The target is WAPL (Wings apart-like protein), a regulator of cohesin, from the Andropogoneae grasses; the sequence may be just one domain. The binding site is a largely hydrophobic helical surface with an acidic loop beside it.

Target sequence: MEAEEYGEMMESVDEVTFALDELRPAAQKRTRRASLLALRGICASAERRRVLRSQGLVQQIIDAILVLDIDDPPCAIAAGALLFVLASDVSTS

The binder is a 113-residue nanobody, and both chains are numbered sequentially, without an antibody numbering scheme.

Starting nanobody: EVQLVESGGGVVQPGGSLRLSCVASRIITDGTIFAWYRQTPGNQRDWLATIVGPDTTYYADSVKGRFTVSRDNAKNTVYLQMNSLRPEDTALYYCRDIITAYWGQGTLVTVSS

In silico complex, binder last:
Amino acid sequence: MEAEEYGEMMESVDEVTFALDELRPAAQKRTRRASLLALRGICASAERRRVLRSQGLVQQIIDAILVLDIDDPPCAIAAGALLFVLASDVSTS
Amino acid sequence: EVQLVESGGGVVQPGGSLRLSCVASRIITDGTIFAWYRQTPGNQRDWLATIVGPDTTYYADSVKGRFTVSRDNAKNTVYLQMNSLRPEDTALYYCRDIITAYWGQGTLVTVSS
Repeated sequence: MEAEEYGEMMESVDEVTFALDELRPAAQKRTRRASLLALRGICASAERRRVLRSQGLVQQIIDAILVLDIDDPPCAIAAGALLFVLASDVSTS
Repeated sequence: EVQLVESGGGVVQPGGSLRLSCVASRIITDGTIFAWYRQTPGNQRDWLATIVGPDTTYYADSVKGRFTVSRDNAKNTVYLQMNSLRPEDTALYYCRDIITAYWGQGTLVTVSS
């Protein structure tokens, strides 16, 4: 049993859920940068992306980014990097 | 400085079609992400479609099946093909280079009943 690894993966799920709340249009724009950077960090791991996809969170991340009206370049770069990694990720059979 | 120029807007009857173009002032590549938005007076800009890389596309539910985003890197141009237009599609349409965060100036589409 990989209890410690499982716990770390579920913490990633919780962190994504929190970041998604902060990306909602009603949320403060100042927190977007931190949320996007956190998501970029979590989504850098193929294992974490696989877990997030099994929870339906990858599509939620994509949907949240697509609707953002991003005015500052650091946020735009982070959002673009996320879209590339999530869109190019090979789907598992 | 990156400039984006939208064109192709105009007046069309309901059920009609238009193709919008967005020409970038610099070379676009498969590493670029472009999106289309629209805005009516008094409202925030609504996201419509995004193209990531050469052929990965995403659409808002309100336009899915009617609008198609595409790109032609050789012409530095991104397109929005709009079919089955409705009066509620009347708006100022913008393209955006997502990574550089630049907006175009917009092209007006009017769907008159």

All structures and changes in binding described here are predicted, not measured.

At the start, the nanobody's I33 (CDR1) lies against target G80, L83 and F84, and V52 (CDR2) against L83, F84 and A87. Framework W47 and CDR2's T50 cover target L66, while Y58 spans I62, L66 and A87, and T56 meets A87. In CDR3, R96 forms a salt bridge with target D69 and a hydrogen bond to the backbone of I70. Mutations are always in the nanobody, and each candidate is built on and compared with the current lead, initially this design.

The first candidate, V52Y, is classed as strongly affinity-reducing in the prediction. Valine fits against target L83, F84 and A87, whereas the tyrosine variant has no reliable pose. A large ring probably lacks room here.

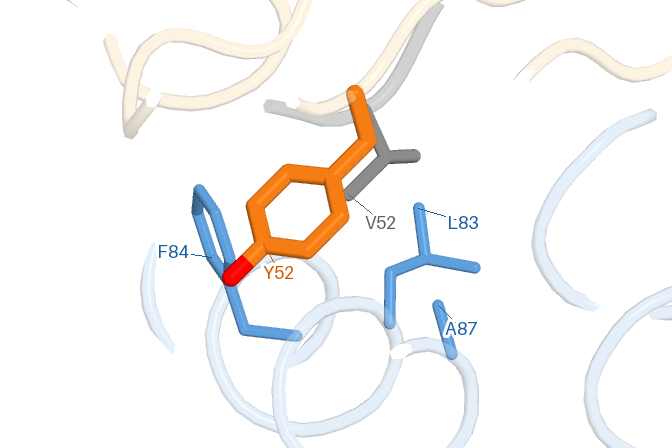
V52Y laid onto the earlier pose near target L83, F84 and A87, with the old side chain gray, the new one orange and target residues blue. Here and below, any dashes link polar atoms that lie close in one sampled model; only those that persist from model to model count as bonds in the text.

By the model's reckoning, T56L/A101Y is a weaker binder than the current lead. T56 rests on target A87, and A101 in CDR3 only grazes I70, D71 and A76. With both enlarged, the nanobody cannot be placed confidently, and either mutation could be responsible.

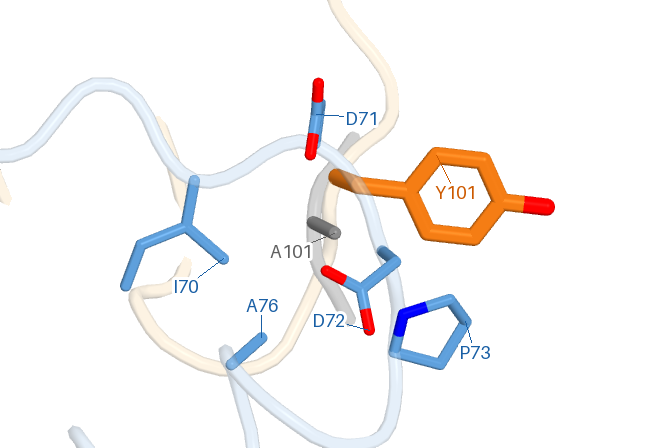
A101Y with target I70, D71, D72, P73 and A76.

The computed verdict on A101I is improved binding. Where alanine hardly reaches the target, isoleucine packs against D71, D72 and P73. Although this loop is acidic, its proline ring and the carbon atoms of its aspartates offer surface that an aliphatic group can cover, which likely explains the gain. A101I becomes the current lead.

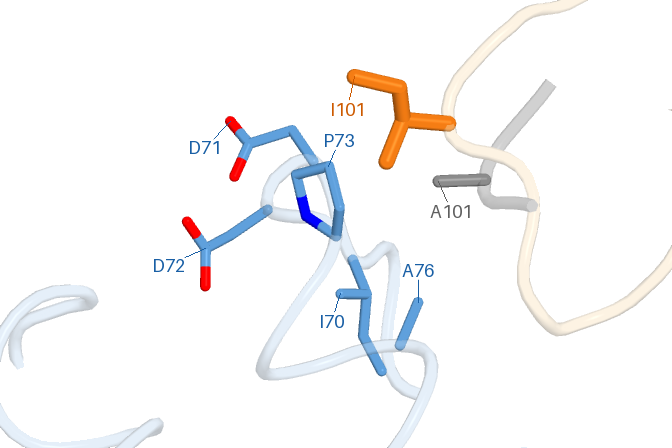
A101I beside target I70 through P73 and A76.

T56A/I101F falls in the affinity-reducing class, by a large predicted margin. The lead's T56 now just brushes target A87, while I101 sits on D71, D72 and P73. The variant has no dependable pose. A flat ring may suit the loop poorly, but its effect cannot be separated from that of trimming T56.

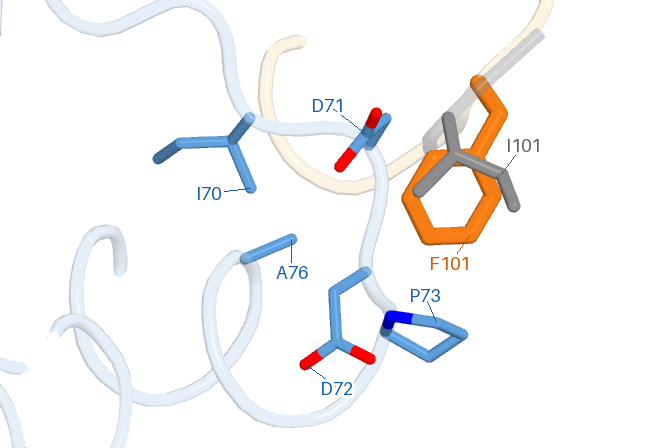
I101F with target I70 through P73 and A76.

The model rates I33M/Y58K a far weaker binder than the current lead. It alters both I33, on target G80, L83 and F84, and Y58, on I62, L66 and A87, and no convincing complex emerges. A flexible methionine could fit less snugly, and lysine would bring charge onto a nonpolar patch; either might account for the loss.

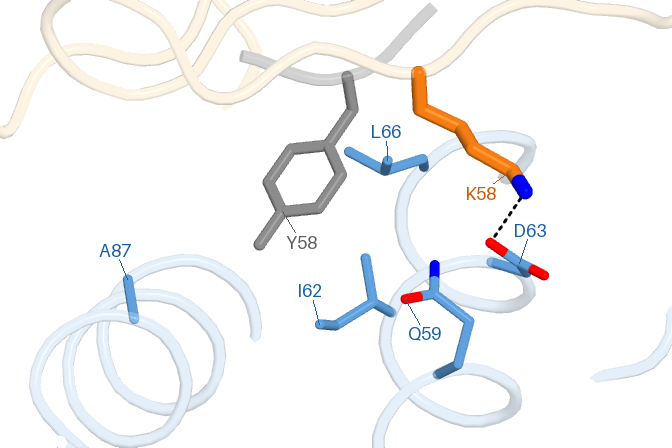
Y58K near target Q59, I62, D63, L66 and A87.

For V52M, the predicted verdict is sharply reduced binding. Methionine touches the same target residues as valine, L83, F84 and A87, but the nanobody's I33 loses contact with F84. The longer chain seems to disturb neighbouring packing, consistent with the limited room suggested by tyrosine.

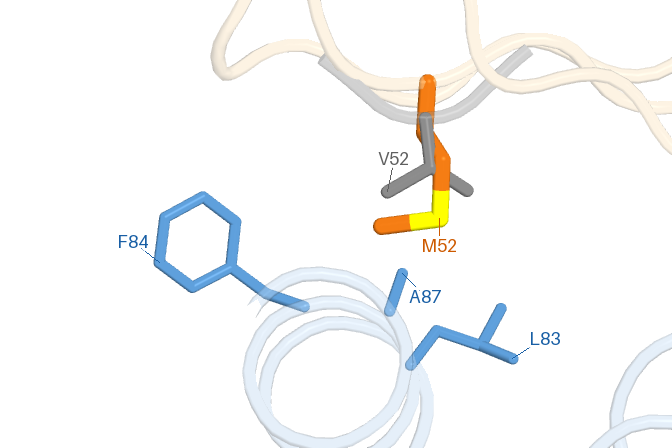
V52M against target L83, F84 and A87.

V52P/Y58W is predicted to be strongly affinity-reducing. The valine and tyrosine share target A87 and together cover I62, L66, L83 and F84; their replacements yield no trustworthy pose. Proline constrains the CDR2 backbone and tryptophan demands more space, so there are two plausible causes.

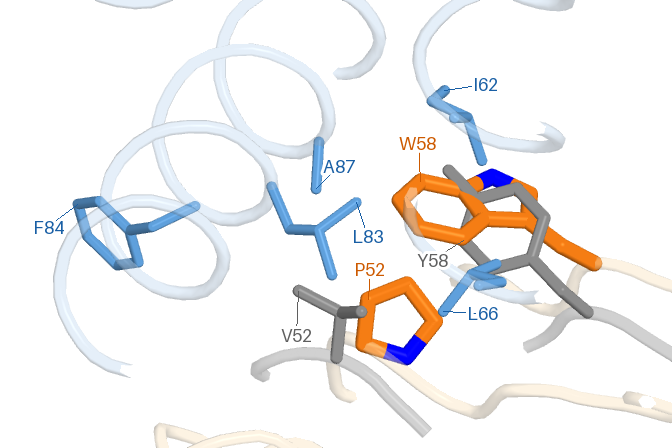
V52P and Y58W with target I62, L66, L83, F84 and A87.

As modelled, T32N/I98V is a stronger binder than the current lead. Position 32 in CDR1 has no consistent target contact before or after, and position 98 in CDR3 skims A76, G80 and L83 with either side chain. The nanobody's V52 even loses its packing on L83 and F84. The contacts do not explain the gain, and neither mutation can be credited alone. Both join A101I in the current lead.

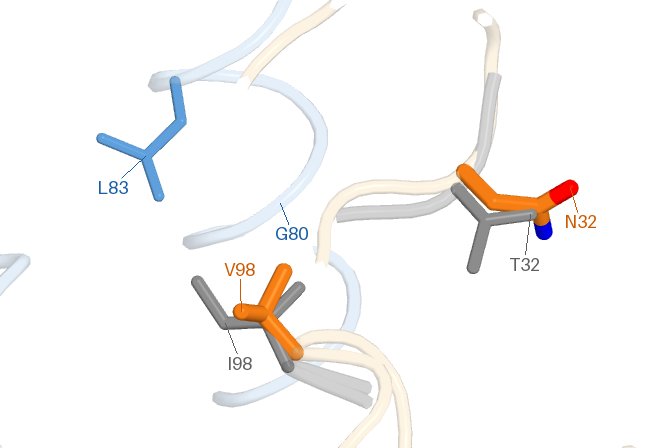
T32N and I98V, with target G80 and L83.

The computed verdict on Y58F/I99E is essentially unchanged binding. Phenylalanine keeps tyrosine's contacts with target I62, L66 and A87, suggesting that the ring matters more than the hydroxyl. In CDR3, glutamate 99 retains isoleucine's contact with I77 and adds G80, perhaps through its carbon chain. The pair is not carried forward.

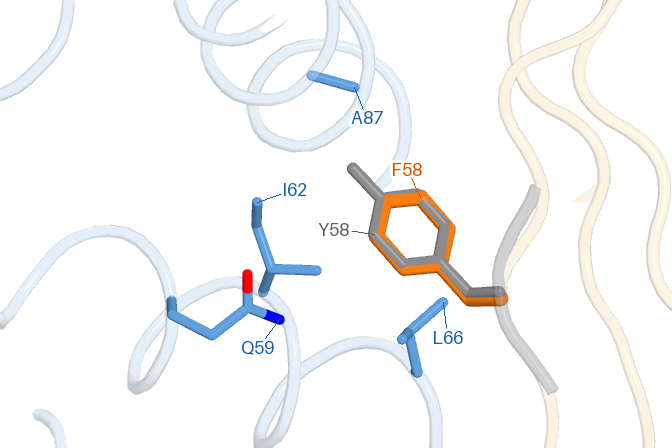
Y58F with target Q59, I62, L66 and A87.

I101M is classed as affinity-reducing, and the predicted loss is large. Methionine keeps target D71, D72 and P73 and also reaches I70 and A76. Elsewhere, the nanobody's V52 regains F84, and I99 shifts from I77 to G80. Touching more residues does not help here; the flexible chain may seat CDR3 less well.

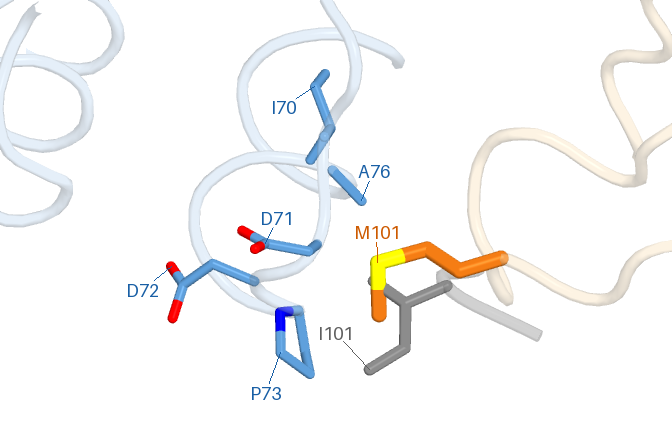
I101M beside target I70 through P73 and A76.

By the model's reckoning, the reversion I101A binds far more weakly than the current lead. Packing on target D71, D72 and P73 gives way to glancing contact with I70 and A76, and V52's recovery of L83 does not compensate. Isoleucine thus still matters with T32N and I98V present.

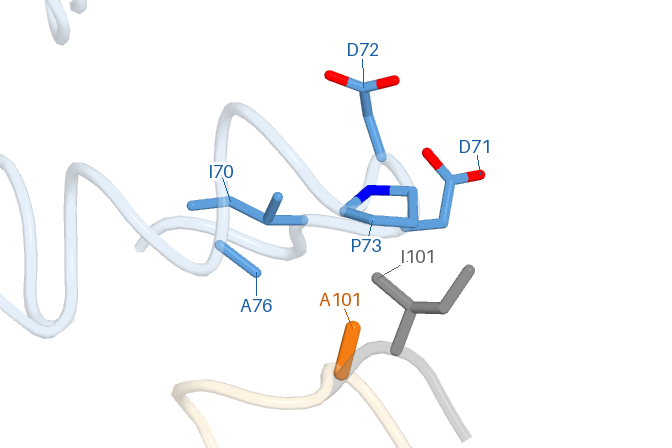
I101A with target I70 through P73 and A76.

The predicted verdict on I33T is greatly reduced binding. Isoleucine covers target G80, L83 and F84, while the threonine variant finds no reliable pose. Threonine is similarly branched but smaller and polar, so this patch appears to need a well-fitted hydrophobic side chain.

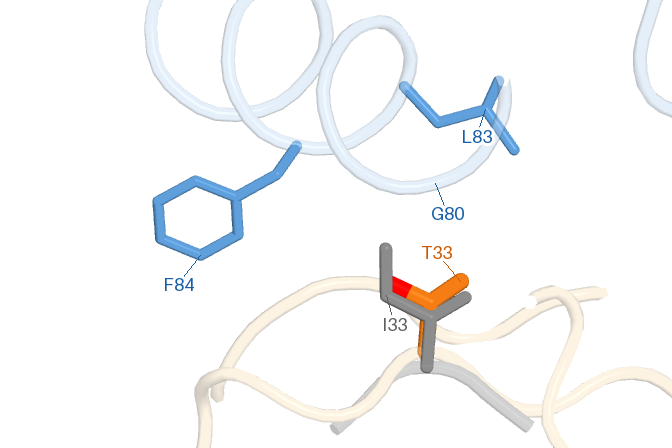
I33T near target G80, L83 and F84.

T56D is predicted to be strongly affinity-reducing. Threonine has only marginal contact with target A87, yet aspartate leaves the binding mode unresolved. So light a contact does not explain the loss. Negative charge may be unwelcome here, or threonine may help shape CDR2.

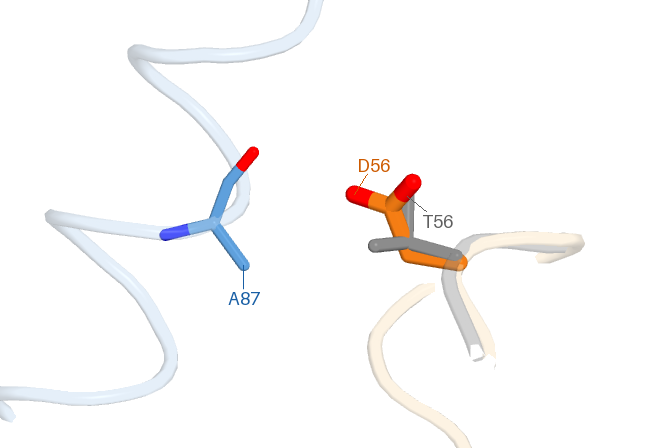
T56D laid onto the earlier pose beside target A87.

In the model, Y58F/I99W is a much weaker binder than the current lead. Y58 sits on target I62, L66 and A87, and I99 on I77, but the variant cannot be positioned with confidence. Since Y58F is tolerated alongside I99E, the likelier cause is tryptophan's bulk against the helix, though it is not tested alone.

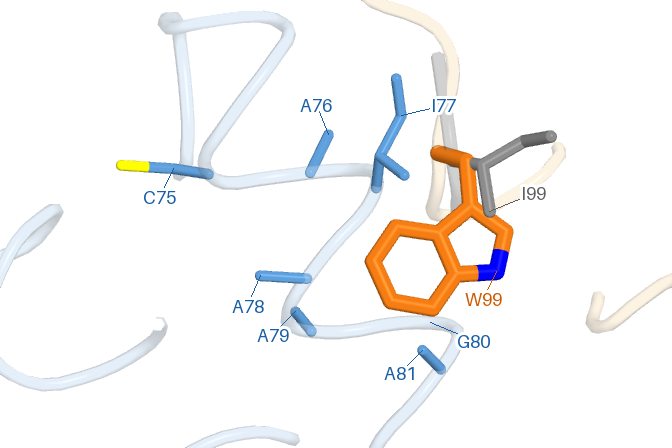
I99W laid onto the earlier pose beside target C75 through A81.

For I101L, the computed verdict is greatly reduced binding. Leucine contacts target D71, D72 and P73 just as isoleucine does, but the nanobody's I99 loses I77, as it does with I101M. Leucine and isoleucine are isomers, so shape is probably decisive: isoleucine's branch next to the backbone may help hold CDR3 in place.

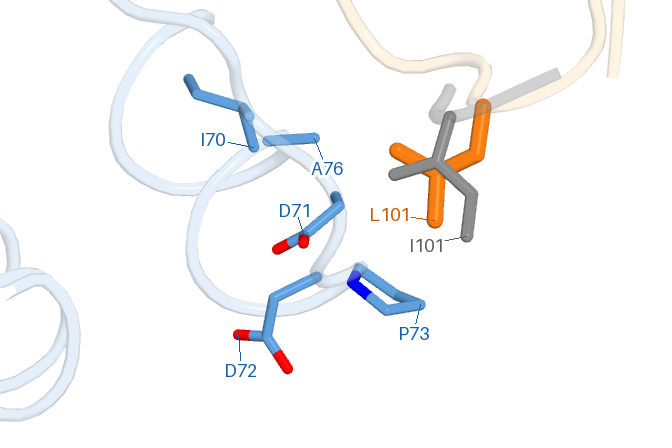
I101L against target I70 through P73 and A76.

D30Y/I99T comes out roughly affinity-neutral in the prediction. Position 30 in CDR1 only grazes target F84 with either residue. Threonine 99 exchanges packing on I77 for light contact with P73, A76, I77 and G80. That contact therefore seems dispensable, and its loss is unlikely to be the whole explanation for I101L or I101M. The current lead stays.

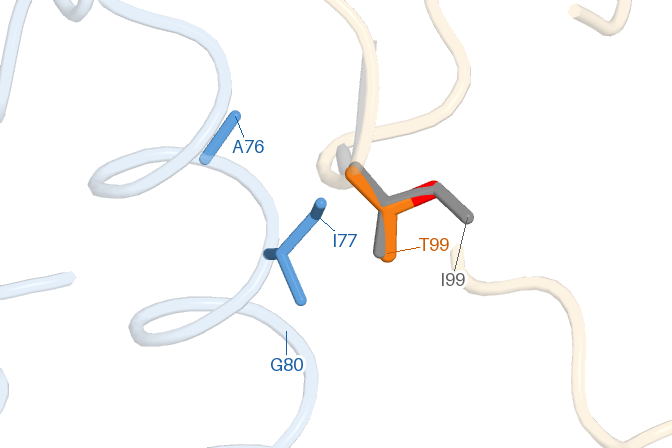
I99T with target A76, I77 and G80.

The model makes Y58H/I101T a far weaker binder than the current lead. It puts smaller, more polar residues against both the target's I62, L66 and A87 patch and its D71 to P73 loop, and no credible pose results. Lost hydrophobic cover at either place could be the cause.

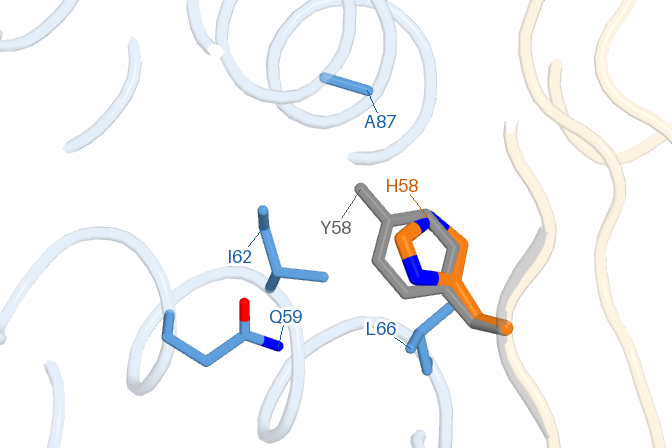
Y58H laid onto the earlier pose near target Q59, I62, L66 and A87.

The predicted verdict on G31I is about unchanged binding. Glycine and isoleucine alike make only fleeting contact with target F84, so the added bulk at this CDR1 position apparently finds little to bury. It is not adopted.

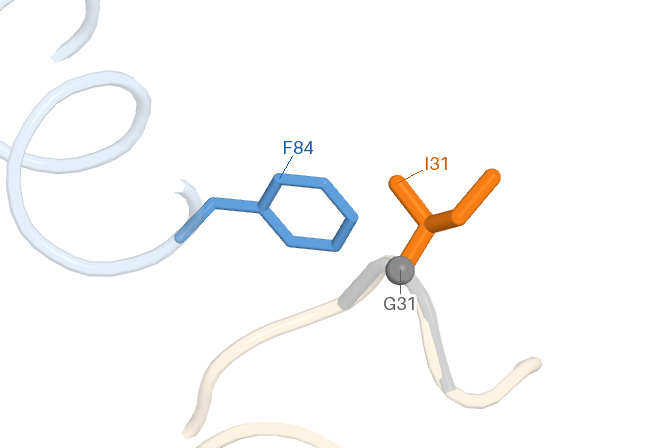
G31I beside target F84.

The best design overall is T32N/I98V/A101I, predicted to bind far better than the starting nanobody, with moderate confidence in its modelled interface.

Final nanobody: EVQLVESGGGVVQPGGSLRLSCVASRIITDGNIFAWYRQTPGNQRDWLATIVGPDTTYYADSVKGRFTVSRDNAKNTVYLQMNSLRPEDTALYYCRDVITIYWGQGTLVTVSS

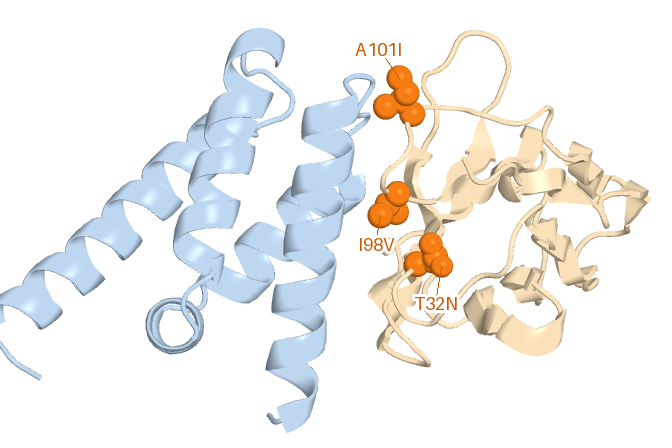
The final complex, with the target pale blue, the nanobody pale orange and the side chains changed from the start as orange spheres.

The predictions favor a binder that covers the target's helices with closely fitted nonpolar side chains. I33 carries the contact with target G80, L83 and F84, V52 sits on A87, and an aromatic ring at 58, tyrosine or probably phenylalanine, spans I62, L66 and A87. W47 lies on L66 and V67 and T50 on L66, though neither is varied. At the target's D71 to P73 loop, the preference is specifically for isoleucine at 101, over alanine, leucine or methionine. R96's initial salt bridge is not among the final design's main contacts.

The predictions also favor keeping N32 and V98 together, for reasons the contacts leave open. Positions 30, 31 and 99 look more permissive, although their tolerated replacements bring no computed gain. The changes to avoid are larger side chains at 52, threonine at 33, aspartate at 56 and probably tryptophan at 99. On this surface, the fit of a side chain appears to count for more than how many residues it touches.